# Substitutions in a minibinder against a bacterial nucleotidyltransferase

The target is a bacterial nucleotidyltransferase.

Target sequence: MDQESVRDIVRRFARALRDRGIEPERMVLYGSQARGDATEASDIDVLVVSPGFAGKSYWERIDVLSEAIYAVYAPLEAVAMTPEEWRTNDSLLGDCIREGETVLEV

Starting binder sequence: SEEEERLSREVVDLYHRRFKEMREGGQEVFDAVEARRGEGDEEEIERELERVKEEVQRMMRELFREKRRKLREIREAFQ

Structure prediction before any mutation:
């Protein structure tokens, strides 16, 4: 999958999130796509940072992400964080994402 | 290609259903444990709630890995 197709998928995913009441503040592409070793067969890994996830339970976040991913019909996975969670994250996953490519930021 | 898109669509649809079933099952177990608050050791209830979430997370990651692998195999078959 080329970079133009990845950007189109991310754009459609952002729209799907907005349709479901989640306004993305930051979206970060990570994993093989961000490292530059992606093939056309590689999946898309994206972090979504939004205040809209505040007050949503673990299950509610999974539901919203899953429905938005299904709506774009593409090999995409996503992780949800509030801005506070993103700022305070110090996990290994957070480290990988911080080295990723920001593809949306307000 | 048209055939590649069709096969990929079938995988996405299949795993959407499997993710939904997994989430619903996990939430049901979680809710059942949560409903036992006040009936027993609260610390044990909290540990069990965390175990349920950890198990669901693990199973969701396995499903994502399976979906990724199947989609990758389809894309590679058409290169």
């Amino acid at each position: 999958m080329d970079q133009e197709s990845v950007r189109d998928i991310v754009r459609r995913f952002a729209r799907a999130l907005r349709d479901r009441g989640i306004e993305p503040e930051r979206m970060v592409l990570y994993g093989s796509q961000a490292r530059g070793d992606a093939t056309e067969a590689s999946d898309i890994d994206v972090l979504v940072v939004s205040p809209g996830f505040a007050g949503k339970s673990y299950w509610e976040r999974i539901d919203v992400l899953s429905e938005a991913i299904y709506a774009v019909y593409a090999p995409l996975e996503a992780v949800a964080m509030t801005p506070e969670e993103w700022r305070t994250n110090d996990s290994l996953l957070g480290d990988c994402i911080r080295e990723g490519e920001t593809v949306l930021e307000v | 290609s048209e055939e590649e898109e069709r096969l990929s669509r079938e995988v996405v649809d299949l795993y959407h259903r499997r993710f939904k079933e997994m989430r619903e099952g996990g939430q049901e177990v979680f809710d059942a444990v949560e409903a036992r608050r006040g009936e027993g050791d609260e610390e044990e209830i909290e540990r069990e709630l965390e175990r349920v979430k950890e198990e669901v997370q693990r199973m969701m990651r396995e499903l994502f890995r399976e979906k990724r692998r199947k989609l990758r195999e389809i894309r590679e078959a058409f290169q």

All structures and outcomes here are computed predictions of the interface, and none has been checked by experiment.

1. With V12A and H16Q, the binder ranks lower than the starting design, which remains the running best. Binder V12 and H16, both in the first helix, originally rest against target Y73 and Y70, respectively. The variant has no reliable placement, perhaps because shortening one side chain and removing the ring of the other leaves less surface for these tyrosines.

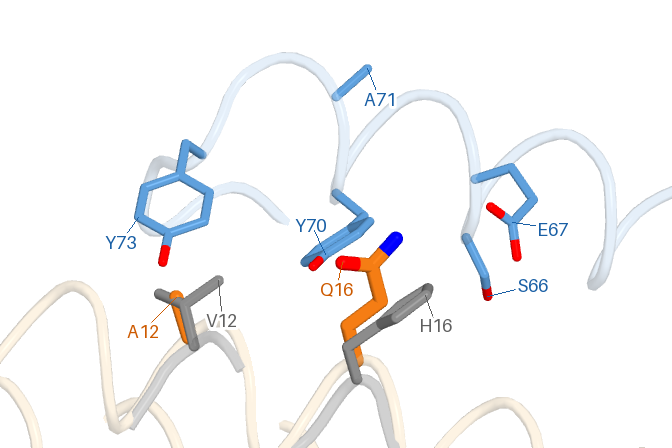
H16Q and V12A laid onto the earlier pose near target E67, Y70 and Y73, with old side chains gray, new ones orange and target residues blue. Throughout, dashed lines are the polar contacts of just the one model drawn; the text counts only contacts that most of the models share.

2. F30Y and F64S have a positive predicted effect and are carried forward. Binder position 30 keeps an aromatic ring against target W59, while position 64, in the second helix, still meets target E77. A small hydroxyl side chain may suit that carboxylate better than a phenyl ring does, but neither substitution can be credited alone.

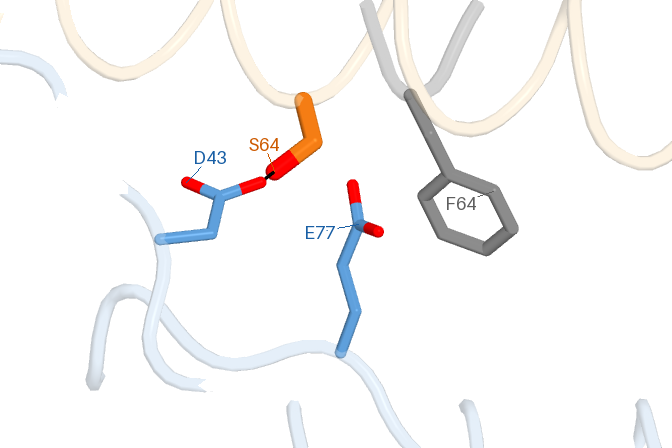
F64S beside target D43 and E77.

3. The variant with D13W and R61Y ranks far lower and is set aside. In the running best, binder D13 hydrogen-bonds to target Y70, and binder R61 only grazes target E77. No dependable complex emerges with the two aromatics. The bulky indole may disturb the contact with Y70, or the loss of positive charge near E77 may matter.

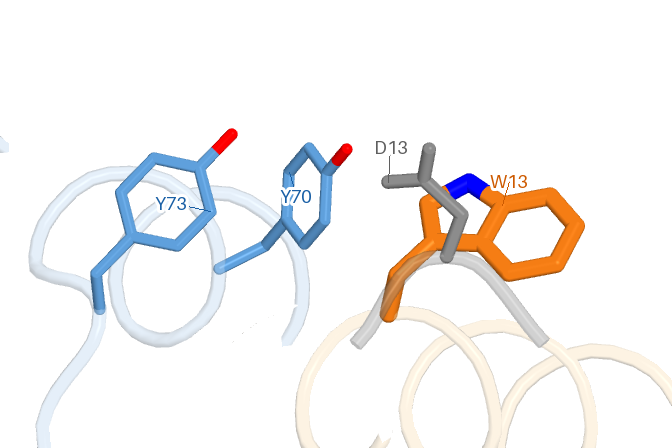
D13W beside target Y70 and Y73.

4. Y30M together with K53M gives a much poorer predicted binder, and neither is kept. Binder Y30 had lain against target W59, while binder K53 had packed against target Y58 and shared a backbone hydrogen bond with it. The variant's position is uncertain, but flexible methionine may be an inadequate replacement for the ring at position 30.

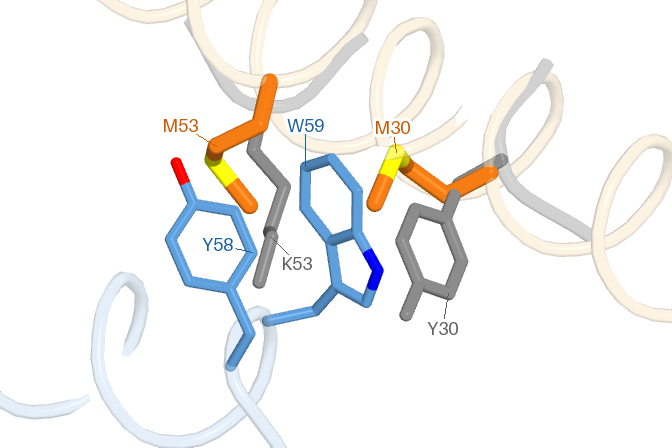
K53M and Y30M laid onto the earlier pose beside target Y58 and W59.

5. G26K together with K53I ranks higher and becomes the running best. Binder K26 reaches target W59, which glycine had hardly touched. Binder I53 gives up the backbone hydrogen bond but packs against both target Y58 and W59, and binder V56 also gains contact with Y58. Fuller hydrocarbon cover of these two rings is a plausible reason for the gain.

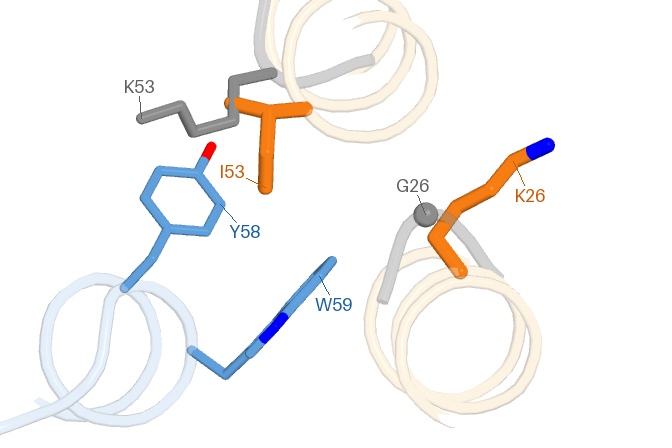
K53I and G26K beside target Y58 and W59.

6. For F19M and Y30W, the predicted effect is about neutral, so the running best stands. Binder F19 had packed against target I62 and S66, whereas methionine finds no lasting partner. Binder W30 preserves the aromatic contact with target W59. Elsewhere, gains and losses may cancel: binder R23, for example, gains a hydrogen bond to target S66 but loses packing against W59 and D63.

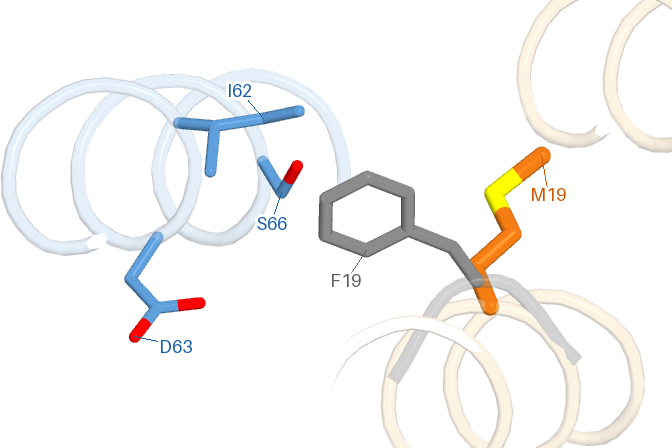
F19M beside target I62, D63 and S66.

7. V12Y and Q57E make a better predicted binder, and both are retained. Binder Y12 lies against target Y73 and A74, where valine had met Y70 and Y73. Binder E57 turns a glancing contact with target Y58 into packing and a hydrogen bond, as suits a carboxylate beside a phenol. Binder R23 also gains a hydrogen bond to target S66. Together these changes appear to outweigh packing lost by binder F19 and R23.

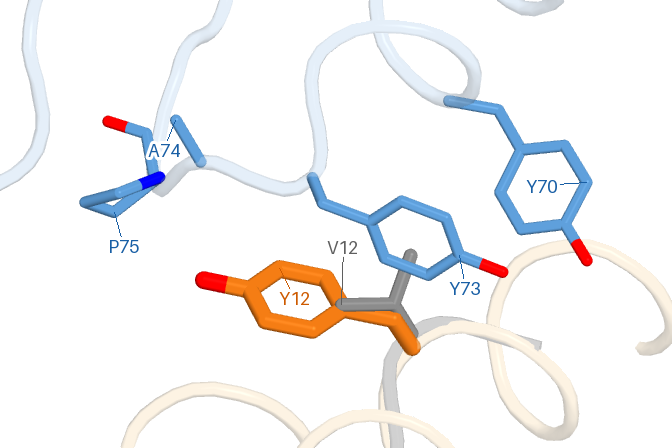
V12Y beside target Y70, Y73, A74 and P75.

8. With Y30K and R68K, the predicted effect is strongly negative, and the pair is dropped. Binder R68 had formed salt bridges with target D43 and E77, and binder Y30 had covered target W59. The variant cannot be placed with confidence. Lysine keeps arginine's charge but may span two carboxylates less well than a guanidinium group, and at position 30 it replaces a ring with a charged chain.

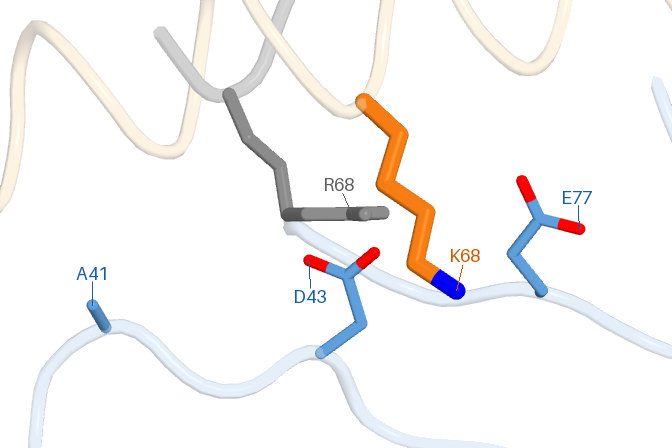
R68K beside target A41, D43 and E77.

9. Combining H16V with E57V yields a variant that ranks far lower, leaving the running best unchanged. Binder H16 had hydrogen-bonded to target E67 and packed against E67 and Y70, while binder E57 had hydrogen-bonded to target Y58. A valine side chain can form neither bond, which may explain why no convincing complex is predicted.

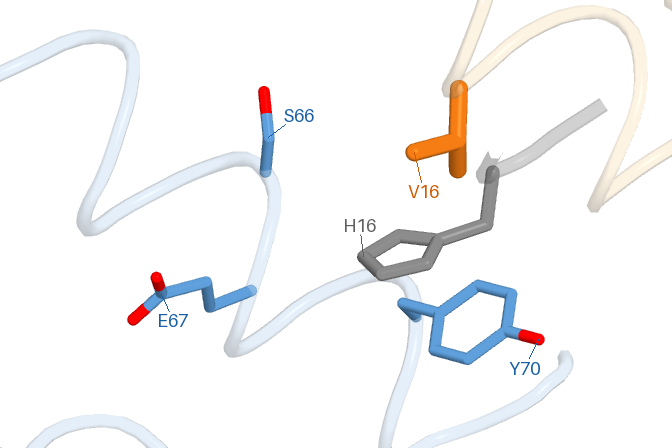
H16V beside target S66, E67 and Y70.

10. K26L and Y30K make a much poorer predicted binder and are not adopted. Both original binder residues rest against target W59, and the variant has no trustworthy placement. Y30K has now accompanied a large drop with different partners, which casts suspicion on the loss of the ring without isolating it.

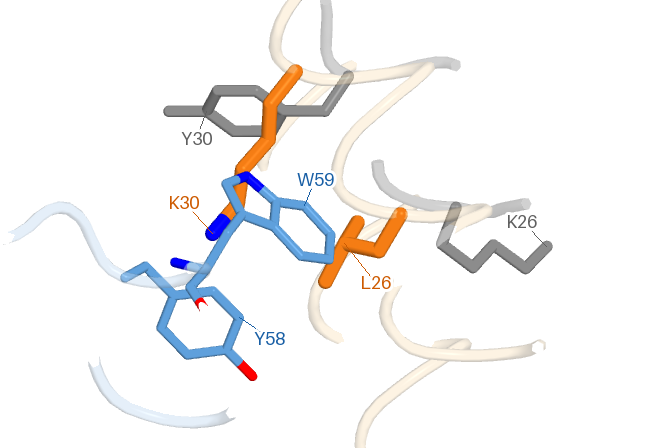
K26L and Y30K laid onto the earlier pose beside target Y58 and W59.

11. The variant with D13R and Q27L ranks about level with the running best and does not replace it. Binder R13 still packs against target Y70 but lacks aspartate's hydrogen bonds to Y70 and Y73. Binder L27 meets target W59, as glutamine did. Added packing by binder Y12 and F19 may offset the missing bonds, including one from binder R23 to target S66.

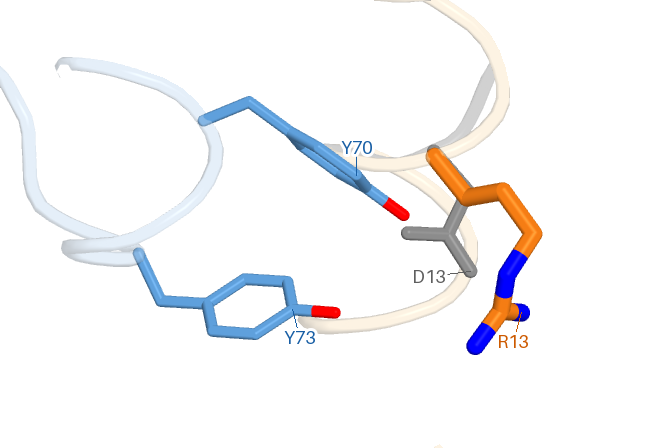
D13R beside target Y70 and Y73.

12. For Q27R and M60R, the predicted effect is positive, and the variant becomes the running best. Binder M60 had only brushed target Y58, whereas R60 forms a salt bridge with target E77. Binder R27 maintains contact with target W59, although binder K26 and I53 no longer pack there. The new charge pair is a likely contributor, as is a new hydrogen bond from binder R68 to the backbone of target A41, but the substitutions' shares cannot be separated.

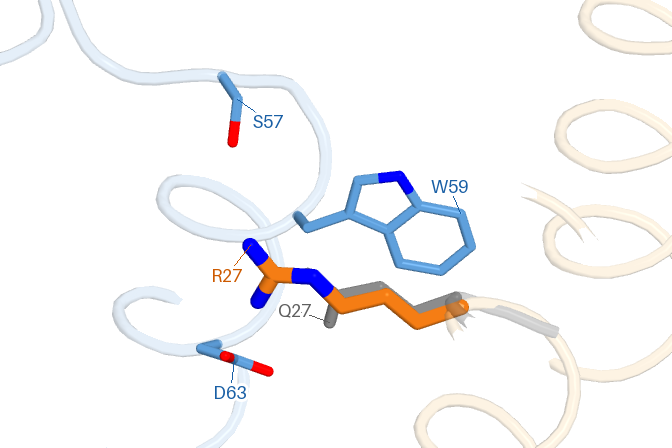
Q27R beside target S57, W59 and D63.

13. With K26F and Y30L, the binder ranks far lower, and both are discarded. Binder K26 was only marginally in contact with target W59, while binder Y30 packed against it. The variant's binding geometry is unresolved. The result suggests that hydrophobicity alone is insufficient at position 30, although phenylalanine at 26 could itself be disruptive.

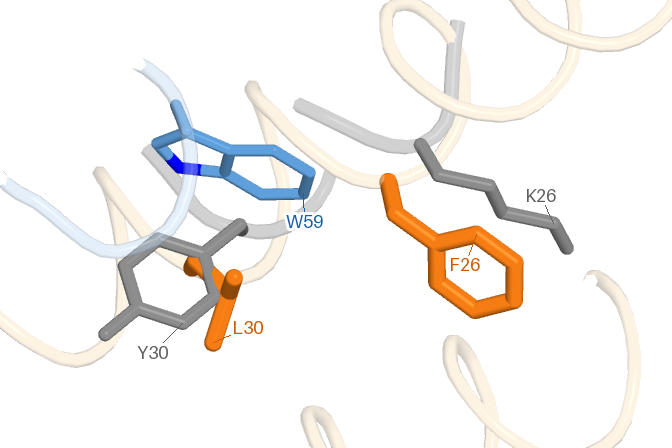
Y30L and K26F beside target W59.

14. V29E and S64M have little predicted effect and are not carried forward. Binder position 29 has no consistent target contact in either form. Binder S64 hydrogen-bonds to target D43 and E77 in the running best, and methionine exchanges those bonds for packing against E77. The serine's bonds therefore seem replaceable.

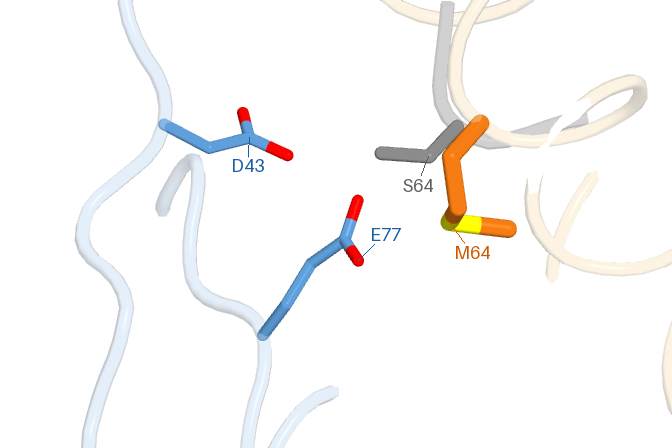
S64M beside target D43 and E77.

15. Y12I together with K26G gives a much poorer predicted binder, so the running best holds. Binder I12 contacts target Y70 and Y73 but not A74, and position 26 still only skims target W59. Binder H16 loses its hydrogen bond to target E67, and binder D13 and F19 lose packing. These losses along the first helix may outweigh new salt bridges from binder K67 and R68 to target E77 and D45, respectively.

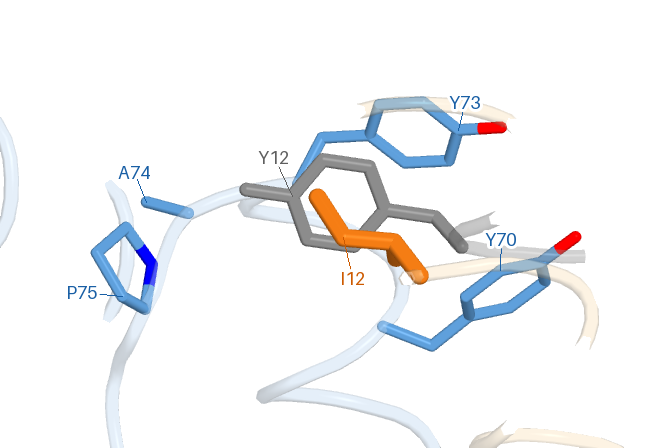
Y12I beside target Y70, Y73, A74 and P75.

16. Combining Y15K with E62Q leaves the ranking essentially unchanged, and neither is kept. Binder K15 forms a salt bridge with target E77 where tyrosine had no stable contact, and binder position 62 remains without a partner. Binder K67 also pairs with E77. The contacts do not explain why these additions bring no clear gain.

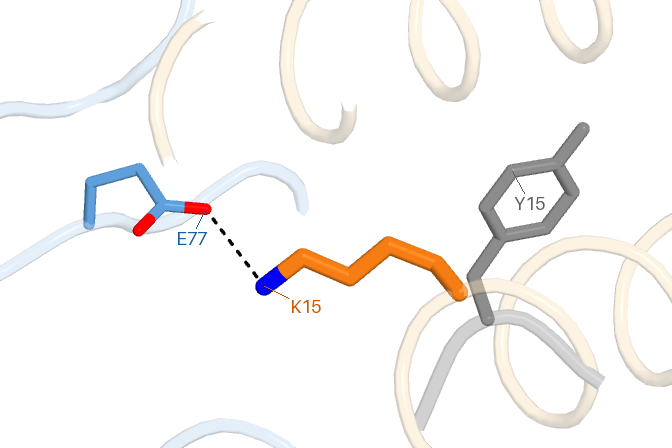
Y15K beside target E77.

The best design overall is variant 12, which carries V12Y, G26K, Q27R, F30Y, K53I, Q57E, M60R and F64S. It ranks far higher than the starting design, and its interface is predicted with confidence.

Final binder sequence: SEEEERLSREVYDLYHRRFKEMREGKREVYDAVEARRGEGDEEEIERELERVIEEVERMRRELSREKRRKLREIREAFQ

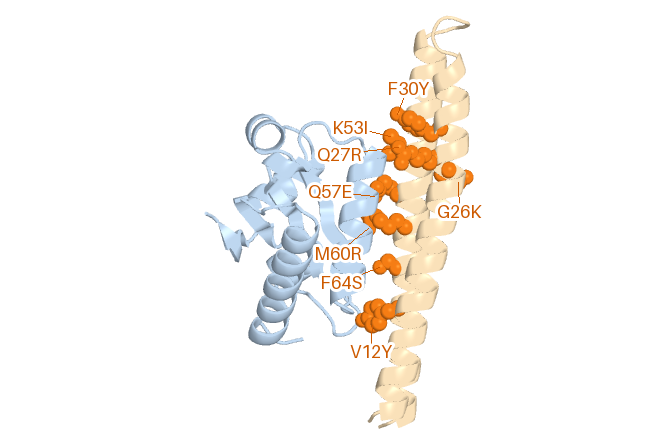
The whole final complex, with the target pale blue, the binder pale orange and side chains that differ from the start as orange spheres.

Against this target, the predictions favor a binder that covers two aromatic patches and meets the acidic residues with positive charge. At target Y58 and W59, they favor an aromatic residue at binder position 30, supported by R27, the aliphatic V52, I53 and V56, and a hydrogen-bond acceptor such as E57. At target Y70 and Y73, they favor tyrosine at binder position 12, reaching target A74, and histidine at 16, which also hydrogen-bonds to target E67. Binder arginines at 23, 60 and 68 pair with target D63, E77 and D43, respectively. Binder positions 13, 19, 27 and 64 appear more tolerant, and further lysines directed at target E77 bring no evident predicted benefit.

The clearest thing to avoid is removing the ring at binder position 30, since every variant with methionine, lysine or leucine there ranks far lower. The predictions also disfavor variants with alanine or isoleucine at 12, tryptophan at 13, glutamine or valine at 16, valine at 57, or lysine at 68. Each of these comes with a second substitution, so the preference at any single position remains an inference.